The target is a TPR repeat-containing protein from Exiguobacterium, possibly a single domain of it.

Target sequence: MNFTERVNKIEEMLNEDWFEMLETNEEEYEEWRGRLEDHAEQVITHYDQENGVDVNSIDKLLQLNDEFPLLYGEDTVRLYIALIEARPEDKAVYDRYVDYLAAISDASHEQFLHFHTLVEAGRLEEARQLAPHMPQRLGLEG

Starting minibinder sequence: GREERKREIRLGIERKLRFAREESQLLADLQAEAERLQGQVEAYEDRGEEPPRPLVADNIEAHHRAEMQEKFLAKQLPRIEKRVAELEEELRRL

This is the structural model for those sequences.
């Protein structure tokens, strides 16, 4: 199973009626939850192993993560940076990254405010150049 | 029959409420860990020292995990409350 196939599997599982499953068969829900978490762990392994990962699958995984949290920290940041590099003129991708950075850092931080201002002003090439450095500038790297 | 359906409804209610409690307890645990790490960071800063980079990174990740769980619960708790109310109404009509 490759990265795209794993993302599609996660999407299929999240489209199952897990909310009803919880009500009617708690053991099935717990098995479903464990399998979902296993897929989420493996999806990053596939991302690291593959050359030329499908950009639409990266986008989908980030959307799924917003609905049901599966990925955190550096894994999520790496995916946002990859999405920006693949779609450097798509302001919406930068807006999502801004929202994510605000969630995991001090939104009053001067470096965050500068990046946010560039994105709001539509200065996307400048924002693109800064995007991979934002974790370090915000003190998010260990 | 009717009594079997009542049992199913009561179990469904119990499972939904247990999920809400367990996911809420997870949020509380994540928040407690974030507060613990925040206190350690602040102790360094109060002494005029820079906190170690691994501690700063752990603190930020802990707050992020708590925030993501909080957003998840903000979506799921209204769904649970609505479903439990529907089940309670159905139970009352049986």
């Amino acid at each position: 199973m490759n990265f795209t196939e794993r993302v599609n599997k996660i999407e299929e599982m999240l489209n199952e009626d897990w909310f009803e499953m919880l009500e009617t068969n708690e053991e099935e829900y717990e098995e479903w939850r464990g399998r979902l978490e296993d897929h989420a762990e493996q999806v990053i392994t596939h991302y690291d192993q593959e050359n030329g990962v499908d950009v639409n699958s990266i986008d989908k995984l980030l959307q799924l993560n917003d609905e049901f949290p599966l990925l955190y920290g550096e894994d999520t940041v790496r995916l946002y940076i990859a999405l920006i590099e693949a779609r450097p003129e798509d302001k919406a991708v930068y807006d999502r990254y801004v929202d994510y950075l605000a969630a995991i850092s001090d939104a009053s931080h001067e470096q965050f405010l500068h990046f946010h201002t560039l994105v709001e002003a539509g200065r996307l090439e400048e924002a693109r150049q800064l995007a991979p450095h934002m974790p370090q500038r915000l003190g998010l790297e260990g | 029959g009717r009594e079997e359906r009542k049992r199913e409804i009561r179990l469904g209610i119990e499972r939904k409420l247990r999920f809400a409690r367990e996911e809420s307890q997870l949020l509380a645990d994540l928040q407690a860990e974030a507060e613990r790490l925040q206190g350690q960071v602040e102790a360094y800063e109060d002494r005029g020292e820079e906190p170690p980079r691994p501690l700063v990174a752990d603190n930020i990740e802990a707050h992020h995990r708590a925030e993501m769980q909080e957003k998840f619960l903000a979506k799921q708790l209204p769904r649970i409350e609505k479903r439990v109310a529907e089940l309670e109404e159905e139970l009352r009509r049986l």

Every structure and outcome here reflects a computational prediction of the interface rather than a laboratory measurement.

## Design 1: Phe72Met, Lys75His, Arg83Lys

With Phe72Met, Lys75His and Arg83Lys in the binder's second helix, predicted binding is far weaker. Originally, Phe72 rests against target Phe68 and Pro69, Lys75 hydrogen-bonds to the backbone of target Asp66, and Arg83 touches target Phe19 and forms a salt bridge with target Glu23. The variant cannot be placed reliably, and no single edit can be blamed. The start remains the working design.

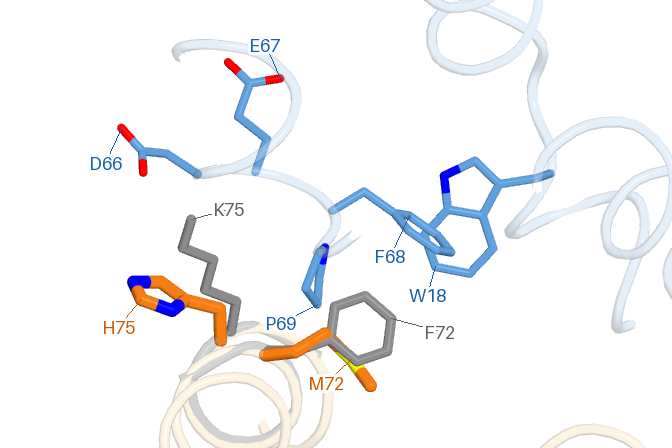
Phe72Met and Lys75His are overlaid on the earlier pose near target Asp66, Phe68 and Pro69, with old side chains gray, new ones orange and target residues blue. The close-ups each come from a single predicted structure, whose polar contacts are dashed; only those that persist from model to model count as bonds in the text.

## Design 2: Gly12Lys

Gly12Lys, in the first helix, leaves computed binding about the same. Lysine lies against target Glu23, which glycine only grazes, but binder Leu87 loses its contact with that residue. The changes may offset each other, and the edit is not kept.

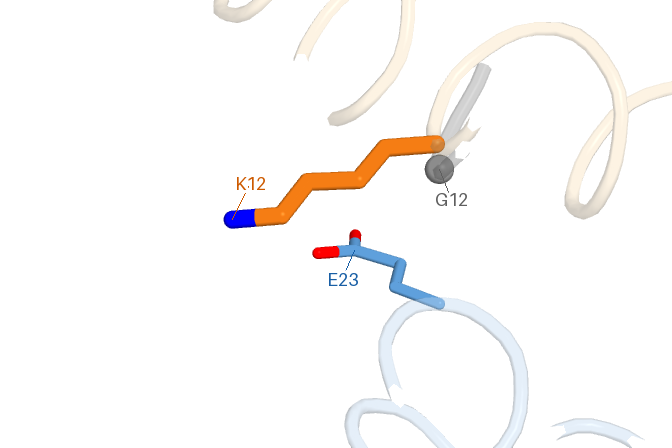
Gly12Lys is shown beside target Glu23.

## Design 3: Arg79Lys

Predicted affinity holds steady with Arg79Lys in the second helix. Both side chains lean on target Phe19, suggesting that either hydrocarbon stem can cover the ring. The working design keeps arginine.

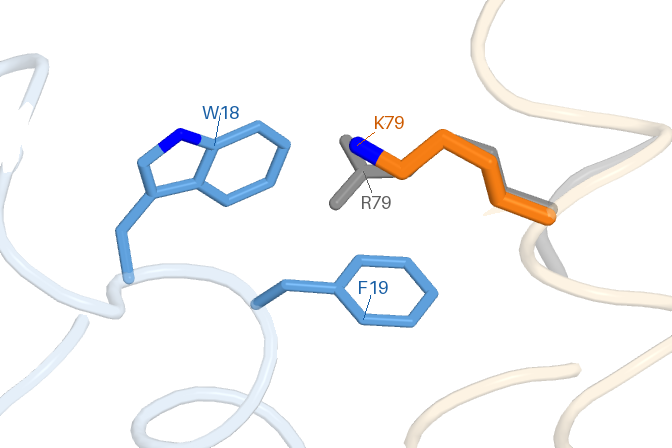
Arg79Lys appears with target Trp18 and Phe19.

## Design 4: Lys75Arg

The second-helix edit Lys75Arg makes little difference to predicted binding. Arginine retains lysine's hydrogen bond to the backbone of target Asp66, and also touches target Glu67 and bonds to its backbone. Such bonds compete with water, which may limit their value. Lysine stays.

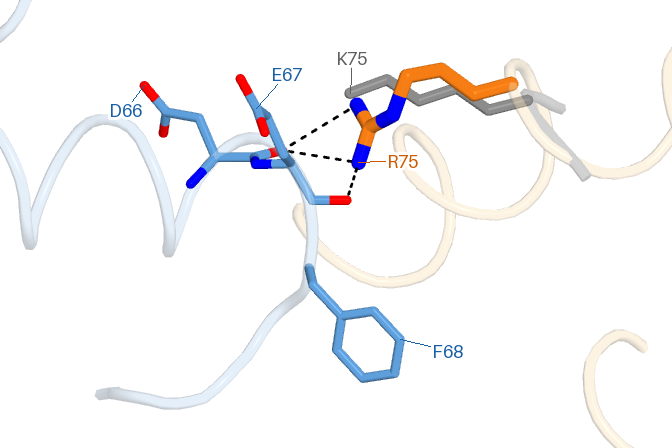
Lys75Arg is drawn near target Asp66, Glu67 and Phe68.

## Design 5: Ile60Phe, Glu67His, Ile80Val

Combining Ile60Phe, Glu67His and Ile80Val in the second helix gives a design predicted to bind better. Phe60 keeps isoleucine's contacts with target Ile104 and Leu140 and also reaches target Gly73. His67 and Val80 meet target Ala103 and Phe19, respectively, as their predecessors do. Elsewhere, binder Lys71 gains a salt bridge to target Asp66.

The aromatic ring may fill its hydrophobic patch more completely, but its contribution is not isolated. All three edits enter the working design.

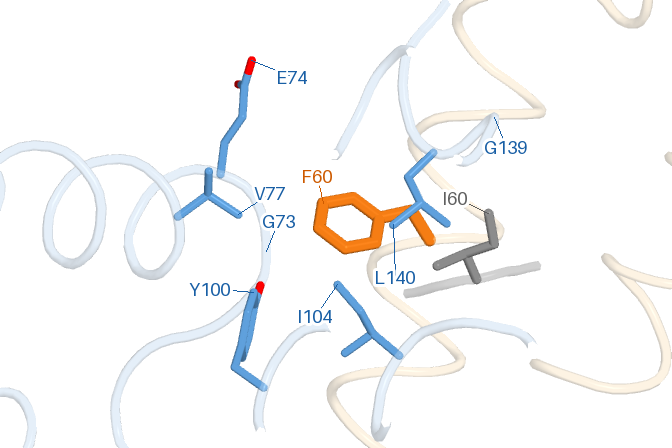
Ile60Phe is shown among target Gly73, Ile104 and Leu140.

## Design 6: Phe19Tyr, Arg53Ile, Arg83Asn

Computed binding goes down with Phe19Tyr in the first helix and Arg53Ile and Arg83Asn in the second. Binder Phe19 touches target Trp18, Leu22 and Tyr29, whereas tyrosine retains only Leu22. Ile53 still meets target Gly142. Asn83 stays against target Phe19 but, being neutral, loses the salt bridge to target Glu23. The hydrogen bond from binder Lys16 to the target backbone also disappears. Both poorer packing and lost polar contacts could contribute, and the edits are dropped.

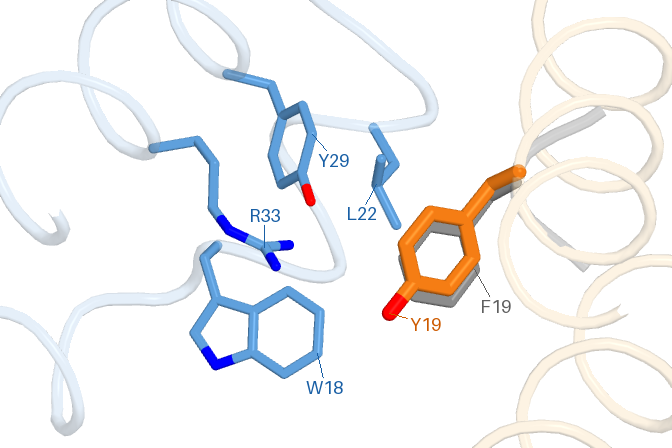
Binder Phe19Tyr appears with target Trp18, Leu22 and Tyr29.

## Design 7: Arg53Lys, Val56Phe, Arg83Gln

Together, the second-helix edits Arg53Lys, Val56Phe and Arg83Gln lower predicted affinity. At the end of the target chain, Lys53 gives up arginine's contact with Gly142, while Phe56 keeps target Glu141 but trades Leu140 for Gly139 and Gly142. Gln83 touches target Phe19 without bridging to target Glu23. That loss echoes design 6 and hints that the charge matters, although other edits accompany it each time. The working design is unchanged.

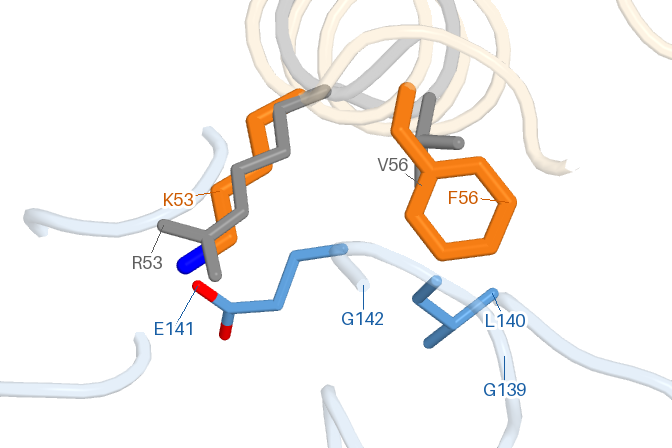
Val56Phe and Arg53Lys are drawn beside target Gly139 through Gly142.

## Design 8: Arg15Ser, Lys16Arg, Leu87Tyr

Predicted binding is much weaker with Arg15Ser and Lys16Arg in the first helix and Leu87Tyr in the second. Arg15 lies along target Glu23 and Glu26 and bonds to the former's backbone; the short serine bonds only to the backbone of target Leu22. Arg16 adds a salt bridge to target Glu20, and Tyr87 adds a hydrogen bond to target Glu23. Binder Arg83 also pairs with target Glu20 but leaves target Phe19.

The new polar contacts apparently cannot replace the lost packing. None of the edits is kept.

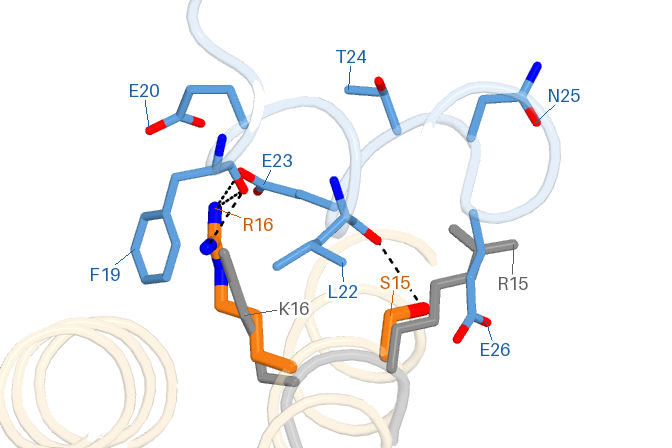
Lys16Arg and Arg15Ser appear with target Phe19, Glu20, Leu22, Glu23 and Glu26.

## Design 9: Arg18Gly

After Arg18Gly in the first helix, computed binding is essentially unchanged. The salt bridge to target Glu26 vanishes, and glycine makes no lasting contact in its place, so this charge pair seems to contribute little. The working design retains arginine.

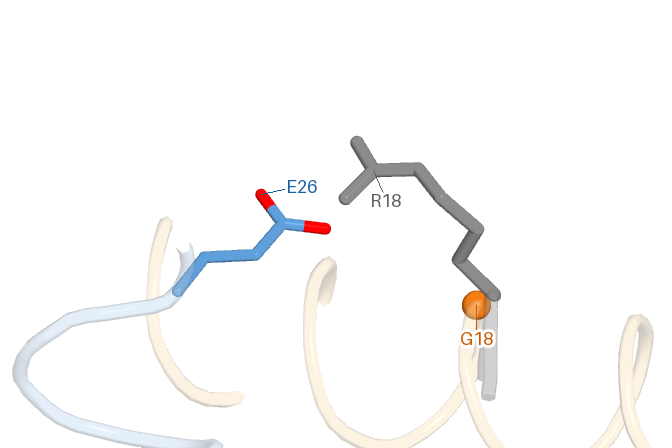
Arg18Gly is shown next to target Glu26.

## Design 10: His64Ile, Arg79Trp, Val80Leu

A design carrying His64Ile, Arg79Trp and Val80Leu in the second helix is predicted to bind far worse. Ile64 keeps histidine's contacts with target Tyr100 and Ile104 but loses target Tyr72 and Thr76. It touches target Gly73, yet its side chain cannot form histidine's hydrogen bond to that backbone. The bulky Trp79 only brushes target Phe19, while Leu80 stays against it.

Position 64 may need a ring or a polar group, though the tryptophan and leucine could also be responsible. These edits are set aside.

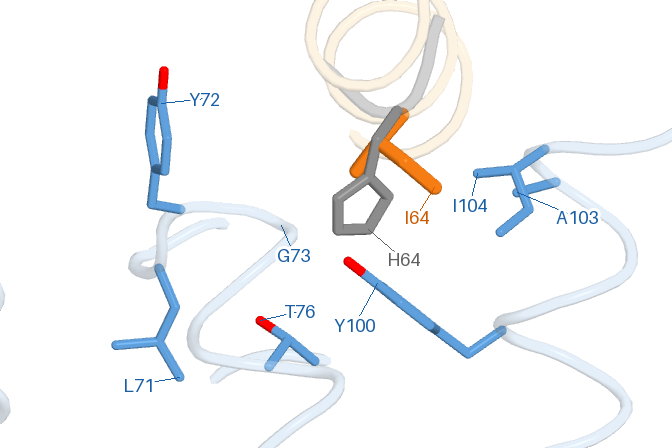
His64Ile is drawn among target Tyr72, Gly73, Thr76, Tyr100 and Ile104.

## Design 11: Met68Leu

Met68Leu, midway along the second helix, gives similar predicted affinity. Leucine preserves methionine's contacts with target Pro69 and Tyr72 but no longer reaches target Asn65. Either hydrophobic side chain appears adequate, and methionine stays.

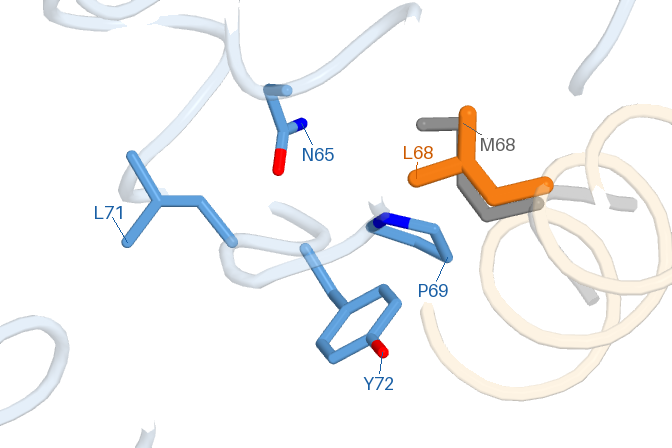
Met68Leu appears near target Asn65, Pro69 and Tyr72.

## Design 12: His64Tyr

With His64Tyr in the second helix, computed binding goes up. Tyrosine keeps histidine's contacts with target Tyr72, Thr76, Tyr100 and Ile104 and also settles against target Leu71 and Gly73. The hydrogen bond to the Gly73 backbone gives way to bonds with target Asn65, Thr76 and the Leu71 backbone.

Neighbours adjust too. Binder Glu61 now touches target Tyr72 and bonds to the backbone of target Gly73, binder Arg65 and Met68 release that tyrosine, and binder Phe72 reaches target Trp18. A larger ring with a hydroxyl tip plausibly suits a site that mixes nonpolar surface with hydrogen-bond partners. Tyr64 joins the working design.

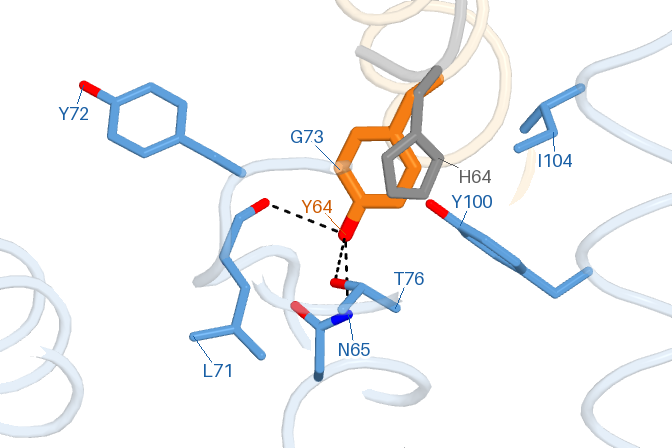
His64Tyr is shown with target Asn65, Leu71, Tyr72, Thr76 and Tyr100.

## Design 13: Arg65Gln

Predicted binding hardly moves with Arg65Gln in the second helix. Arg65 has no persistent partner in the working design, and glutamine only skims target Leu71 and Tyr72, so little seems at stake. The edit is not adopted.

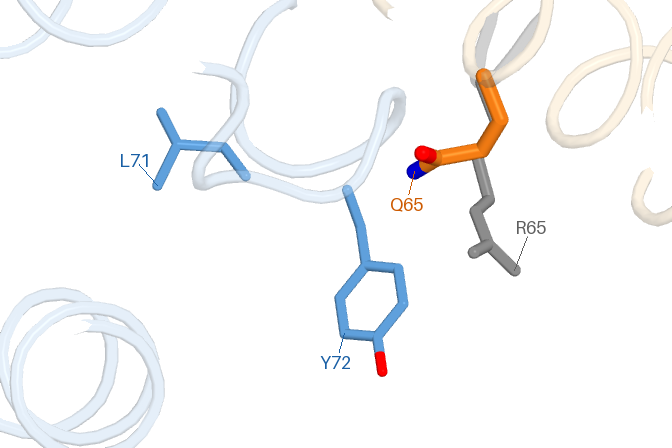
Arg65Gln is drawn beside target Leu71 and Tyr72.

## Design 14: Lys16Ile

The first-helix edit Lys16Ile leaves predicted affinity about level. Isoleucine still rests on target Phe19 and Glu23, but lacks lysine's backbone hydrogen bond to the former and salt bridge to the latter. Covering this surface may matter more than carrying a charge. Lysine is retained.

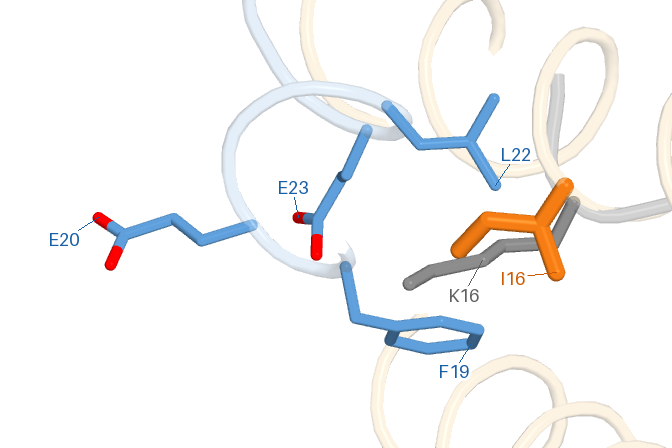
Lys16Ile appears with target Phe19 and Glu23.

## Design 15: Gln76Val

With Gln76Val in the second helix, the design is predicted to bind about as well as before. The shorter valine scarcely reaches target Trp18, which glutamine lies against, and binder Phe19 also loses touch with that ring. These contacts seem dispensable, but the working design keeps glutamine.

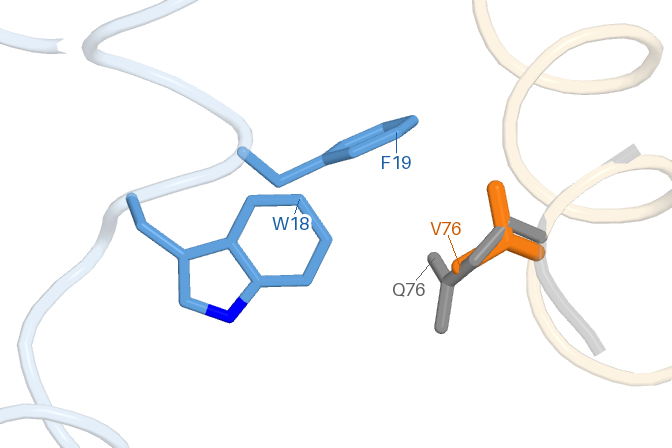
Gln76Val is shown near target Trp18 and Phe19.

## Design 16: Lys16Tyr

Lys16Tyr, in the first helix, has no clear effect on computed binding. Tyrosine keeps lysine's contacts with target Phe19, adds target Leu22, and replaces the salt bridge to target Glu23 with a hydrogen bond. Losses elsewhere include the bridge from binder Lys75 to target Glu67. As in design 14, position 16 appears to tolerate a neutral side chain. The edit is not carried forward.

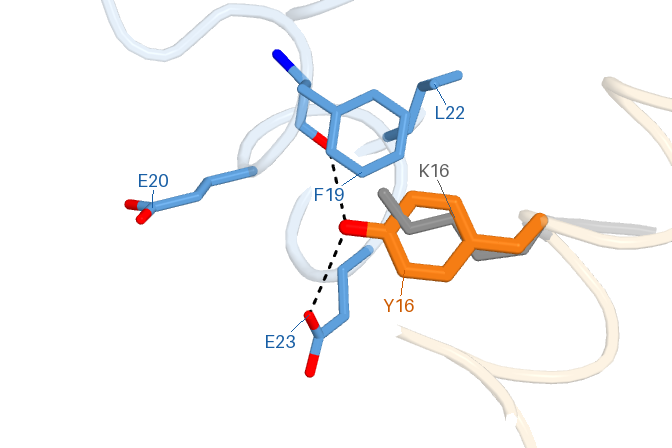
Lys16Tyr is drawn with target Phe19, Leu22 and Glu23.

## Design 17: Phe19Ala, Glu61Ala, Lys71Gly

Phe19Ala in the first helix, with Glu61Ala and Lys71Gly in the second, sends computed binding sharply down. The edits remove the ring that touches target Trp18 and Leu22, the glutamate that meets target Tyr72 and Gly73, and the salt bridge to target Asp66. Glycine may also loosen the helix. With no reliable placement for the variant, these possible causes cannot be separated, and the working design stands.

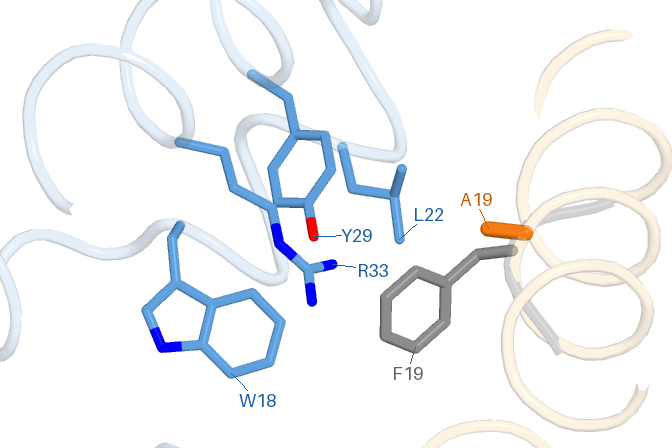
Binder Phe19Ala is overlaid on the earlier pose near target Trp18, Leu22 and Tyr29.

## What the predictions favor

The best overall is design 12, which differs from the start by Ile60Phe, His64Tyr, Glu67His and Ile80Val. Its predicted binding is far stronger than the start's, and its interface is modelled with confidence.

Final sequence: GREERKREIRLGIERKLRFAREESQLLADLQAEAERLQGQVEAYEDRGEEPPRPLVADNFEAHYRAHMQEKFLAKQLPRVEKRVAELEEELRRL

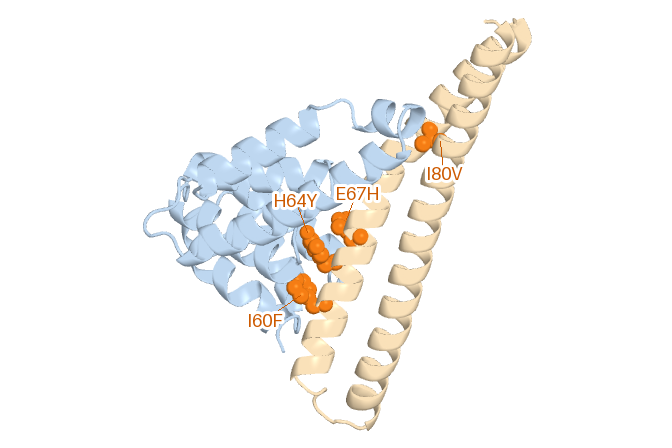
The whole final complex shows the target in pale blue and the binder in pale orange, with side chains that differ from the start as orange spheres.

The clearest preference is for tyrosine at binder position 64, combining ring packing against target Tyr100 and Ile104 with hydrogen bonds to target Asn65, Leu71 and Thr76. The predictions also favor an aromatic Phe60 beside target Ile104 and Leu140, though only as tested alongside His67 and Val80.

Evidence from combined edits supports keeping binder Phe19 and Phe72 on the hydrophobic surface formed by target Trp18, Leu22, Phe68 and Pro69. It likewise supports the long, positive Arg15 and Arg83 near the target's acidic Glu23. Every design that replaces one of these four residues has lower predicted affinity, although none is edited alone. Binder positions 12, 16, 18, 65, 68, 75, 76 and 79 tolerate the single edits tried.

The predictions argue against combinations that shrink those aromatic and arginine side chains or strip position 64 of its polar ring. They also caution against giving up close packing for extra salt bridges or hydrogen bonds.